Client: What is the target?

Consultant: It is a DUF2845 domain-containing protein from Pseudomonadota, possibly just one domain of it. The site combines a helix with neighbouring strands and loops.

Client: These are the starting sequences.

Target: MPILFCVAIVSVAHAQGRSLPAGALREGTLANEKLIRDAKIGVAAKVAVLGCSKPETLQPFVLAAPTGKIGSRHWKEQWVIGGCGKTYPITIDFMEDGQNAAIWTIRDR

Nanobody: EVQLVESGGGLVQPGGSLRLSCAASGGTLSTYSIGWFRQAPGKEREFVAAIFDSRGYTAYADSVKGRFTISADNSKNTAYLQMNSLKPEDTAVYYCAKFSADWEYDWGQGTLVTVSS

How do they meet?

Consultant: The binder's CDR3 and framework lie along the target helix from Arg37 to Val49. CDR3 also reaches target Ser53 to Leu58, while CDR2 spans the helix and the strand around target Trp104. Numbering is sequential along each chain, without an antibody scheme. All structures and outcomes here are model predictions, not experimental measurements.

Client: What does F52I do? In CDR2, Phe52 rests against target Gly42 and Ala45.

Consultant: The modelled interface improves, and this becomes the baseline. Ile52 keeps the contact with target Ala45, while binder Tyr32 gains target Ile41 and Trp104. A smaller hydrophobic side chain may let the loops settle against the helix.

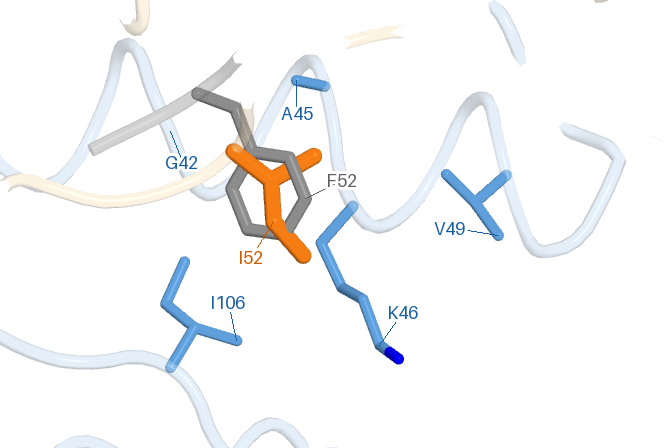
F52I near target Gly42 and Ala45, with the old side chain gray, the new one orange and target residues blue. In every panel, a dashed line is a polar contact in that particular model; the text goes by what most predictions agree on, which may be fewer bonds.

Client: And S54K+A101V? Binder Ser54 hydrogen-bonds to the backbone of target Trp104. In CDR3, Ala101 touches target Arg37 and makes a backbone hydrogen bond with Lys40.

Consultant: This variant ranks worse. Lys54 finds no stable partner, and Val101 adds target Ile41 but loses the bond to Lys40. The lost hydrogen bonds at either position could be responsible.

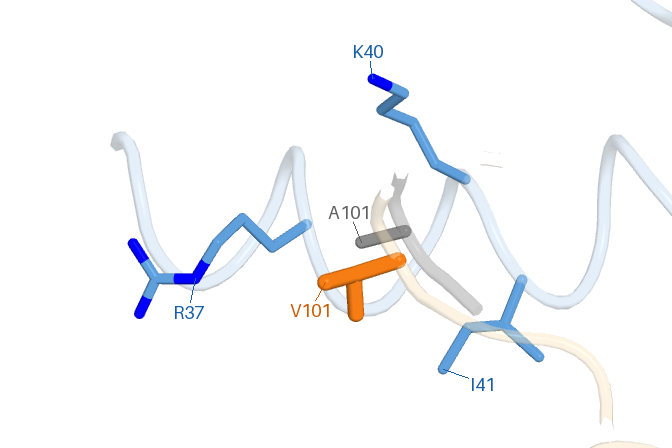
A101V beside target Arg37, Lys40 and Ile41.

Client: What about S33N+E104S? Ser33 in CDR1 grazes target Ile41, and Glu104 in CDR3 has no lasting contact.

Consultant: Predicted affinity increases, so both edits carry forward. Asn33 sits against target Ile41, while Ser104 stays free. Binder Ile52 gains target Ile41 and Trp104, replacing Tyr32 there, and binder Tyr57 also reaches Trp104. That repacking may explain the gain, but neither edit can take sole credit.

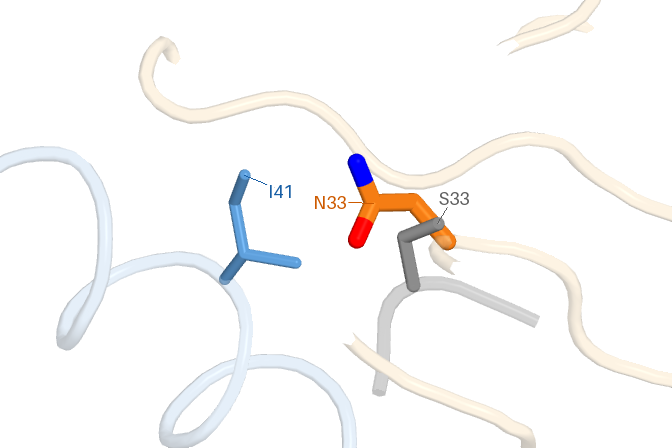
S33N next to target Ile41.

Client: Binder Tyr32 now has no steady partner. How does Y32F fare?

Consultant: It ranks about the same, and the baseline stays. Phe32 also stays clear of the target, so the hydroxyl appears dispensable.

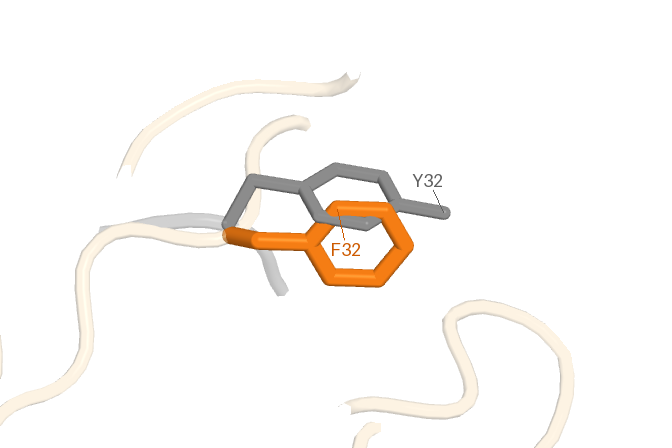
Y32F, with no target residue near enough to draw.

Client: Consider N33G+I52K. Binder Asn33 touches target Ile41, and Ile52 touches target Ile41, Ala45 and Trp104.

Consultant: The predicted effect is neutral, so neither edit is kept. Gly33 only skims Ile41. Lys52 loses Ala45 but forms a salt bridge with target Asp38, and its long hydrocarbon stem may stand in for isoleucine against Ile41 and Trp104.

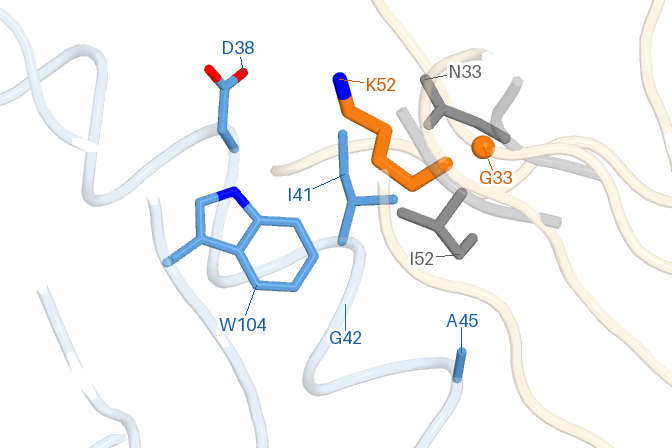
N33G+I52K among target Asp38, Ile41, Ala45 and Trp104.

Client: What happens with W103H? In CDR3, Trp103 lies against target Lys40, Pro55, Glu56, Thr57, Leu58 and Ile81, and hydrogen-bonds to the Lys40 backbone.

Consultant: The modelled interface deteriorates sharply, leaving no reliable binding arrangement. Histidine can also donate a hydrogen bond, but its smaller, more polar ring probably cannot fill this pocket.

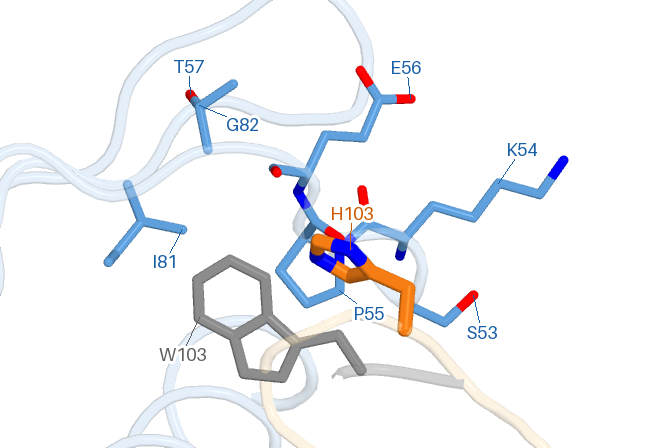
W103H laid onto the earlier pose, near target Pro55, Thr57 and Ile81.

Client: And D53P+Y57R in CDR2? Asp53 brushes target Trp104, and Tyr57 leans on it.

Consultant: This ranks far worse, and the binder cannot be placed with confidence. Proline may distort the loop, or arginine may be a poor substitute for the aromatic ring; the pair does not tell us which.

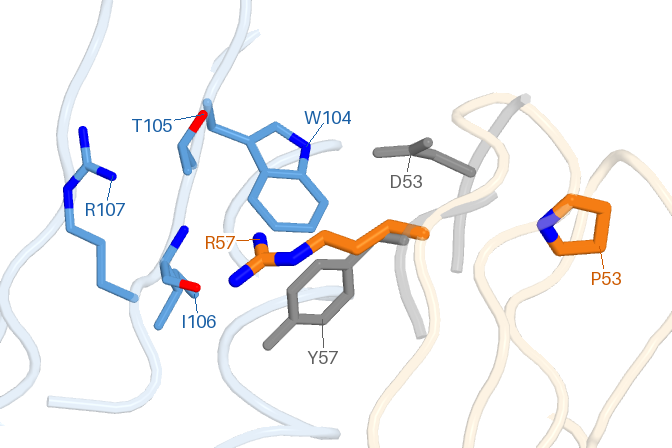
D53P+Y57R laid onto the earlier pose, near target Trp104 to Arg107.

Client: What if the edits are D53E+F99R? Besides binder Asp53 at the edge of target Trp104, that changes CDR3's Phe99, which covers target Ala45.

Consultant: Predicted affinity decreases steeply, with no dependable pose. A charged arginine plausibly suits this alanine-rich helix face poorly, though this variant alone cannot separate the edits.

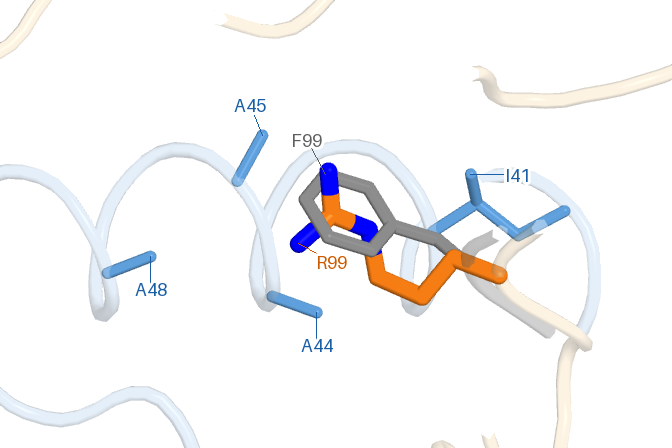
F99R facing target Ile41, Ala44, Ala45 and Ala48.

Client: How about Y57M+W103M? Binder Tyr57 contacts target Trp104, and binder Trp103 fills the pocket by target Lys40.

Consultant: The predicted effect is strongly negative. Met57 loses its partner. Met103 reaches target Ala44, Pro55, Thr57 and Leu58, but gives up Ile81 and the Lys40 hydrogen bond. Hydrophobicity alone may not replace these rings.

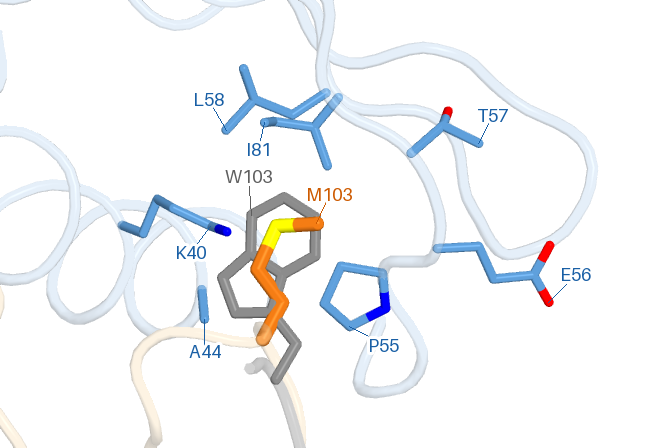
W103M among target Lys40, Ala44, Pro55 and Leu58.

Client: What does N33G do alone, given that binder Asn33 rests on target Ile41?

Consultant: The ranking is essentially unchanged, as is the baseline. Gly33 hardly reaches Ile41, so the asparagine's contact seems to contribute little.

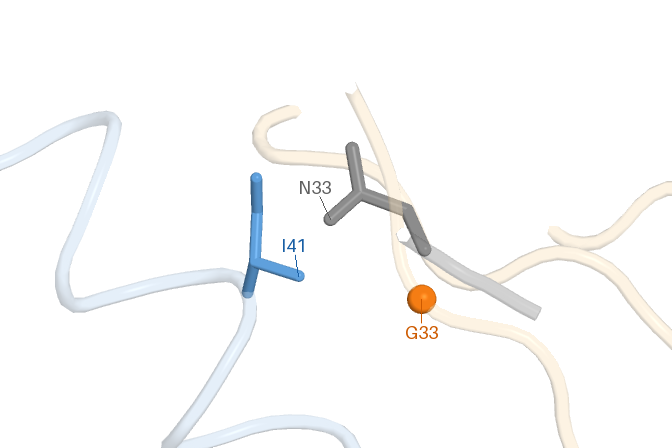
N33G beside target Ile41.

Client: Take Y57F+Y105S. Binder Tyr57 meets target Trp104, and Tyr105 in CDR3 meets target Ser53.

Consultant: The variant ranks much worse. Neither new residue holds a contact, and binder Ile52 slips off target Ile41 and Trp104. Weakening both flanks of the interface together may be the cause.

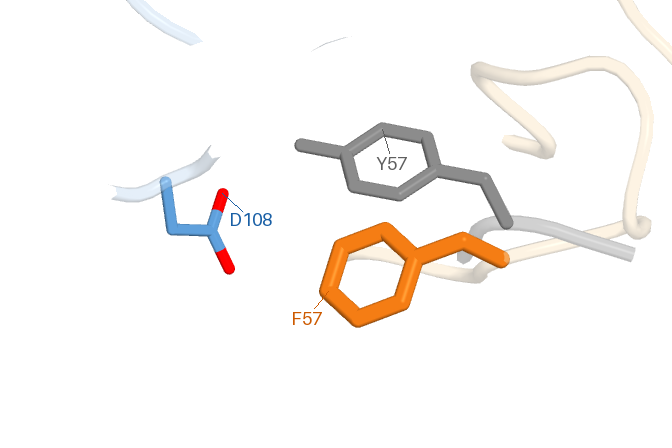
Y57F near target Asp108, with the old binder laid onto the new pose.

Client: And I52V+W103T? Binder Ile52 links the target helix to target Trp104, while binder Trp103 occupies the pocket lined by target Leu58 and Ile81.

Consultant: There is a large decrease in predicted affinity, and no trustworthy pose emerges. As with histidine, threonine probably leaves the pocket underfilled. Valine's own effect cannot be judged.

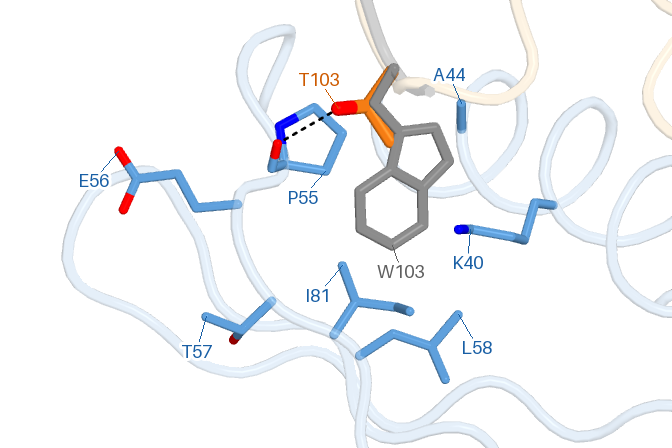
W103T near target Lys40, Pro55, Leu58 and Ile81.

Client: What about I52N+D53S? Binder Ile52 contacts target Ile41, Ala45 and Trp104, and Asp53 just reaches Trp104.

Consultant: The modelled interface deteriorates badly. Asn52 retains only a faint touch on Ile41, and Ser53 of the binder has no partner. A new salt bridge from binder Arg55 to target Asp38 apparently cannot offset the lost hydrophobic packing.

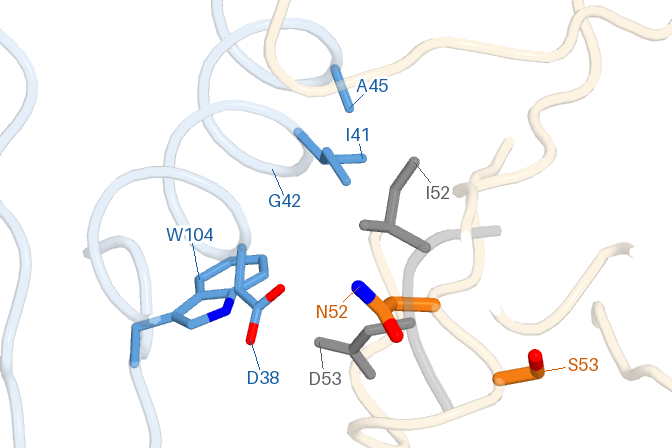
I52N+D53S near target Asp38, Ile41, Ala45 and Trp104.

Client: And I52N by itself, replacing the isoleucine on that same patch?

Consultant: It ranks far worse, with no convincing pose, so this edit is sufficient for a large loss. Phenylalanine, isoleucine and even lysine offer substantial nonpolar surface, which the short, polar asparagine lacks. That is probably what this patch needs.

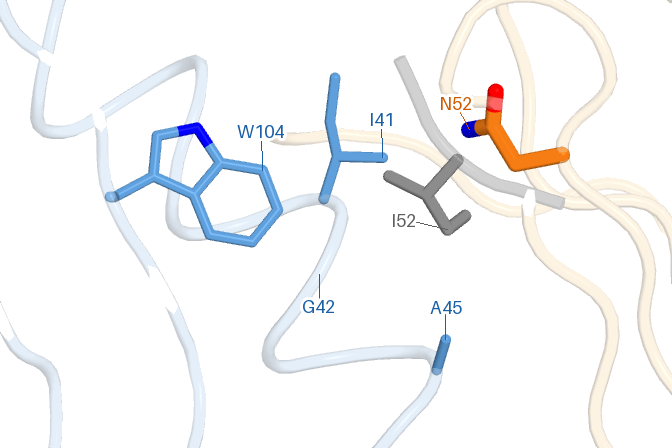
I52N facing target Ile41, Gly42, Ala45 and Trp104.

Client: How does S100L+Y105S fare in CDR3? Ser100 grazes target Ile41, and Tyr105 lies against target Ser53.

Consultant: Predicted affinity decreases greatly. Leu100 gains no real packing, Ser105 loses contact, and binder Ile52 and Tyr57 leave target Trp104. Both variants with Y105S fare poorly, suggesting serine is too short, although it never appears alone.

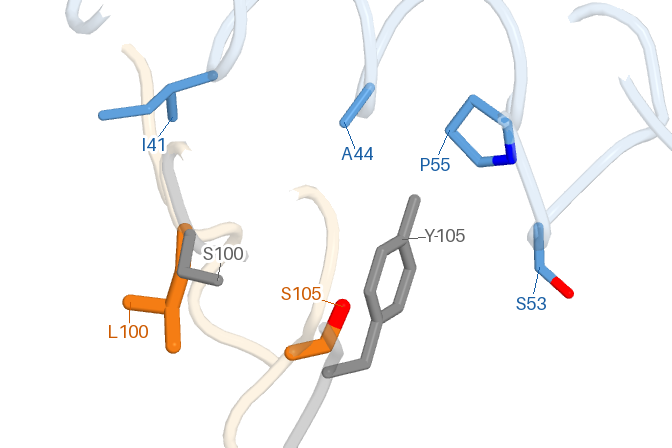
S100L+Y105S near target Ile41, Ala44, Ser53 and Pro55.

Client: What of D53L+D102R? Binder Asp53 skims target Trp104, and Asp102 in CDR3 has no regular partner.

Consultant: The predicted effect is negative. Neither replacement engages the target, and binder Ile52 loses target Ala45. N33G loses that contact without penalty, so the contacts do not explain this result.

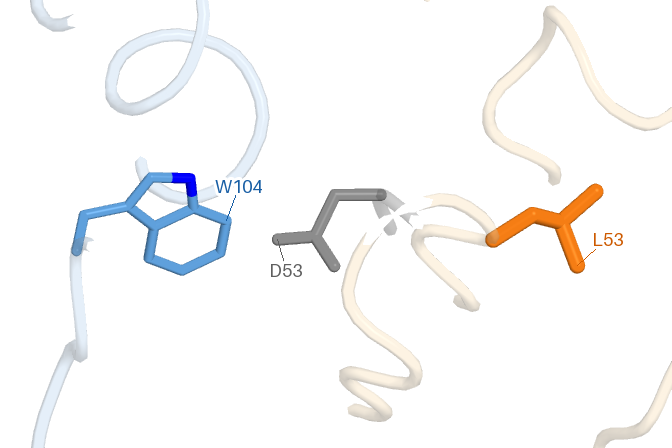
D53L beside target Trp104.

Client: And D53E alone, changing that light touch on target Trp104?

Consultant: The ranking holds about level, so the baseline stands. Binder Glu53 makes no lasting contact, and Arg55 takes over from Tyr57 on target Trp104. This points to F99R as the likely problem in D53E+F99R.

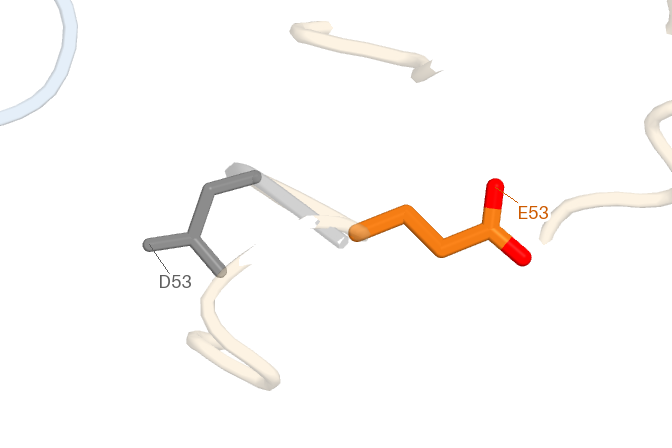
D53E, with the old binder laid onto the new pose and no target residue near enough to draw.

Client: What about D53T+A101M? Binder Asp53 borders target Trp104, while Ala101 touches target Arg37 and Ile41 and has a backbone bond with Lys40.

Consultant: The modelled interface deteriorates markedly. Thr53 is out of contact, and Met101 keeps Arg37 and Ile41 but loses the hydrogen bond, as valine does. Extra bulk may displace the backbone, though neither replacement at 101 is isolated.

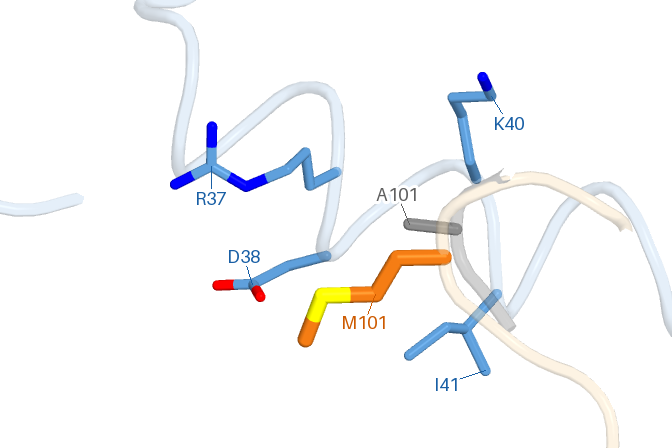
A101M near target Arg37, Asp38, Lys40 and Ile41.

Client: And Y32F+Y105K? Binder Tyr32 has no steady contact, and Tyr105 rests on target Ser53.

Consultant: This ranks better and becomes the baseline. Phe32 remains free, while Lys105 hydrogen-bonds to the backbone of target Ser53. Since Y32F alone is neutral, the lysine probably supplies the gain, its long side chain reaching where serine cannot.

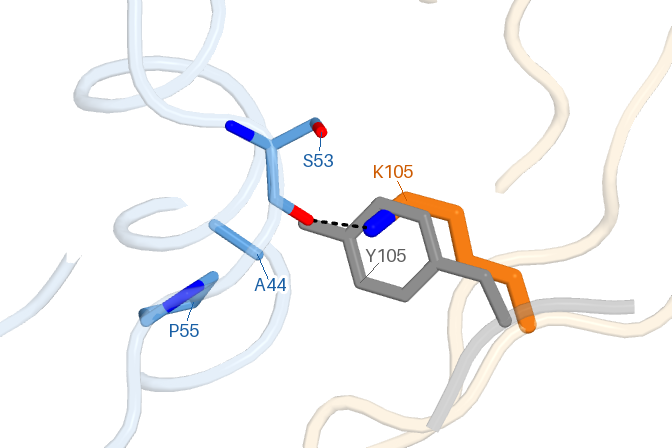
Y105K beside target Ala44, Ser53 and Pro55.

Client: Which design is best overall?

Consultant: The one carrying Y32F+S33N+F52I+E104S+Y105K. It ranks far better than the start, and its interface is predicted with confidence.

Final sequence: EVQLVESGGGLVQPGGSLRLSCAASGGTLSTFNIGWFRQAPGKEREFVAAIIDSRGYTAYADSVKGRFTISADNSKNTAYLQMNSLKPEDTAVYYCAKFSADWSKDWGQGTLVTVSS

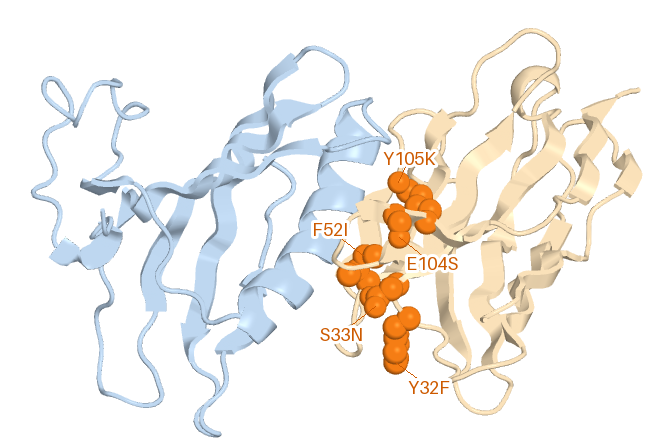
The final complex, with the target pale blue, the binder pale orange and side chains changed from the start as orange spheres.

Client: So what does this target want from a binder?

Consultant: The predictions favor tryptophan at binder position 103, filling the pocket by target Pro55, Leu58 and Ile81 and bonding to the Lys40 backbone. They favor isoleucine at 52 across target Ile41, Ala45 and Trp104, and a long hydrogen-bond donor such as lysine at 105 for target Ser53.

With less certainty, because the evidence comes from paired edits, they favor keeping binder Phe99 on the helix, small Ala101 by target Lys40, and Tyr57 near target Trp104. Framework Phe47 also covers target Ala48 and Val49, but is never varied. Binder positions 32 and 33 tolerate the changes seen.

The predictions argue against smaller residues at binder position 103 and asparagine at 52, and probably against arginine at 99, bulk at 101 and serine at 105.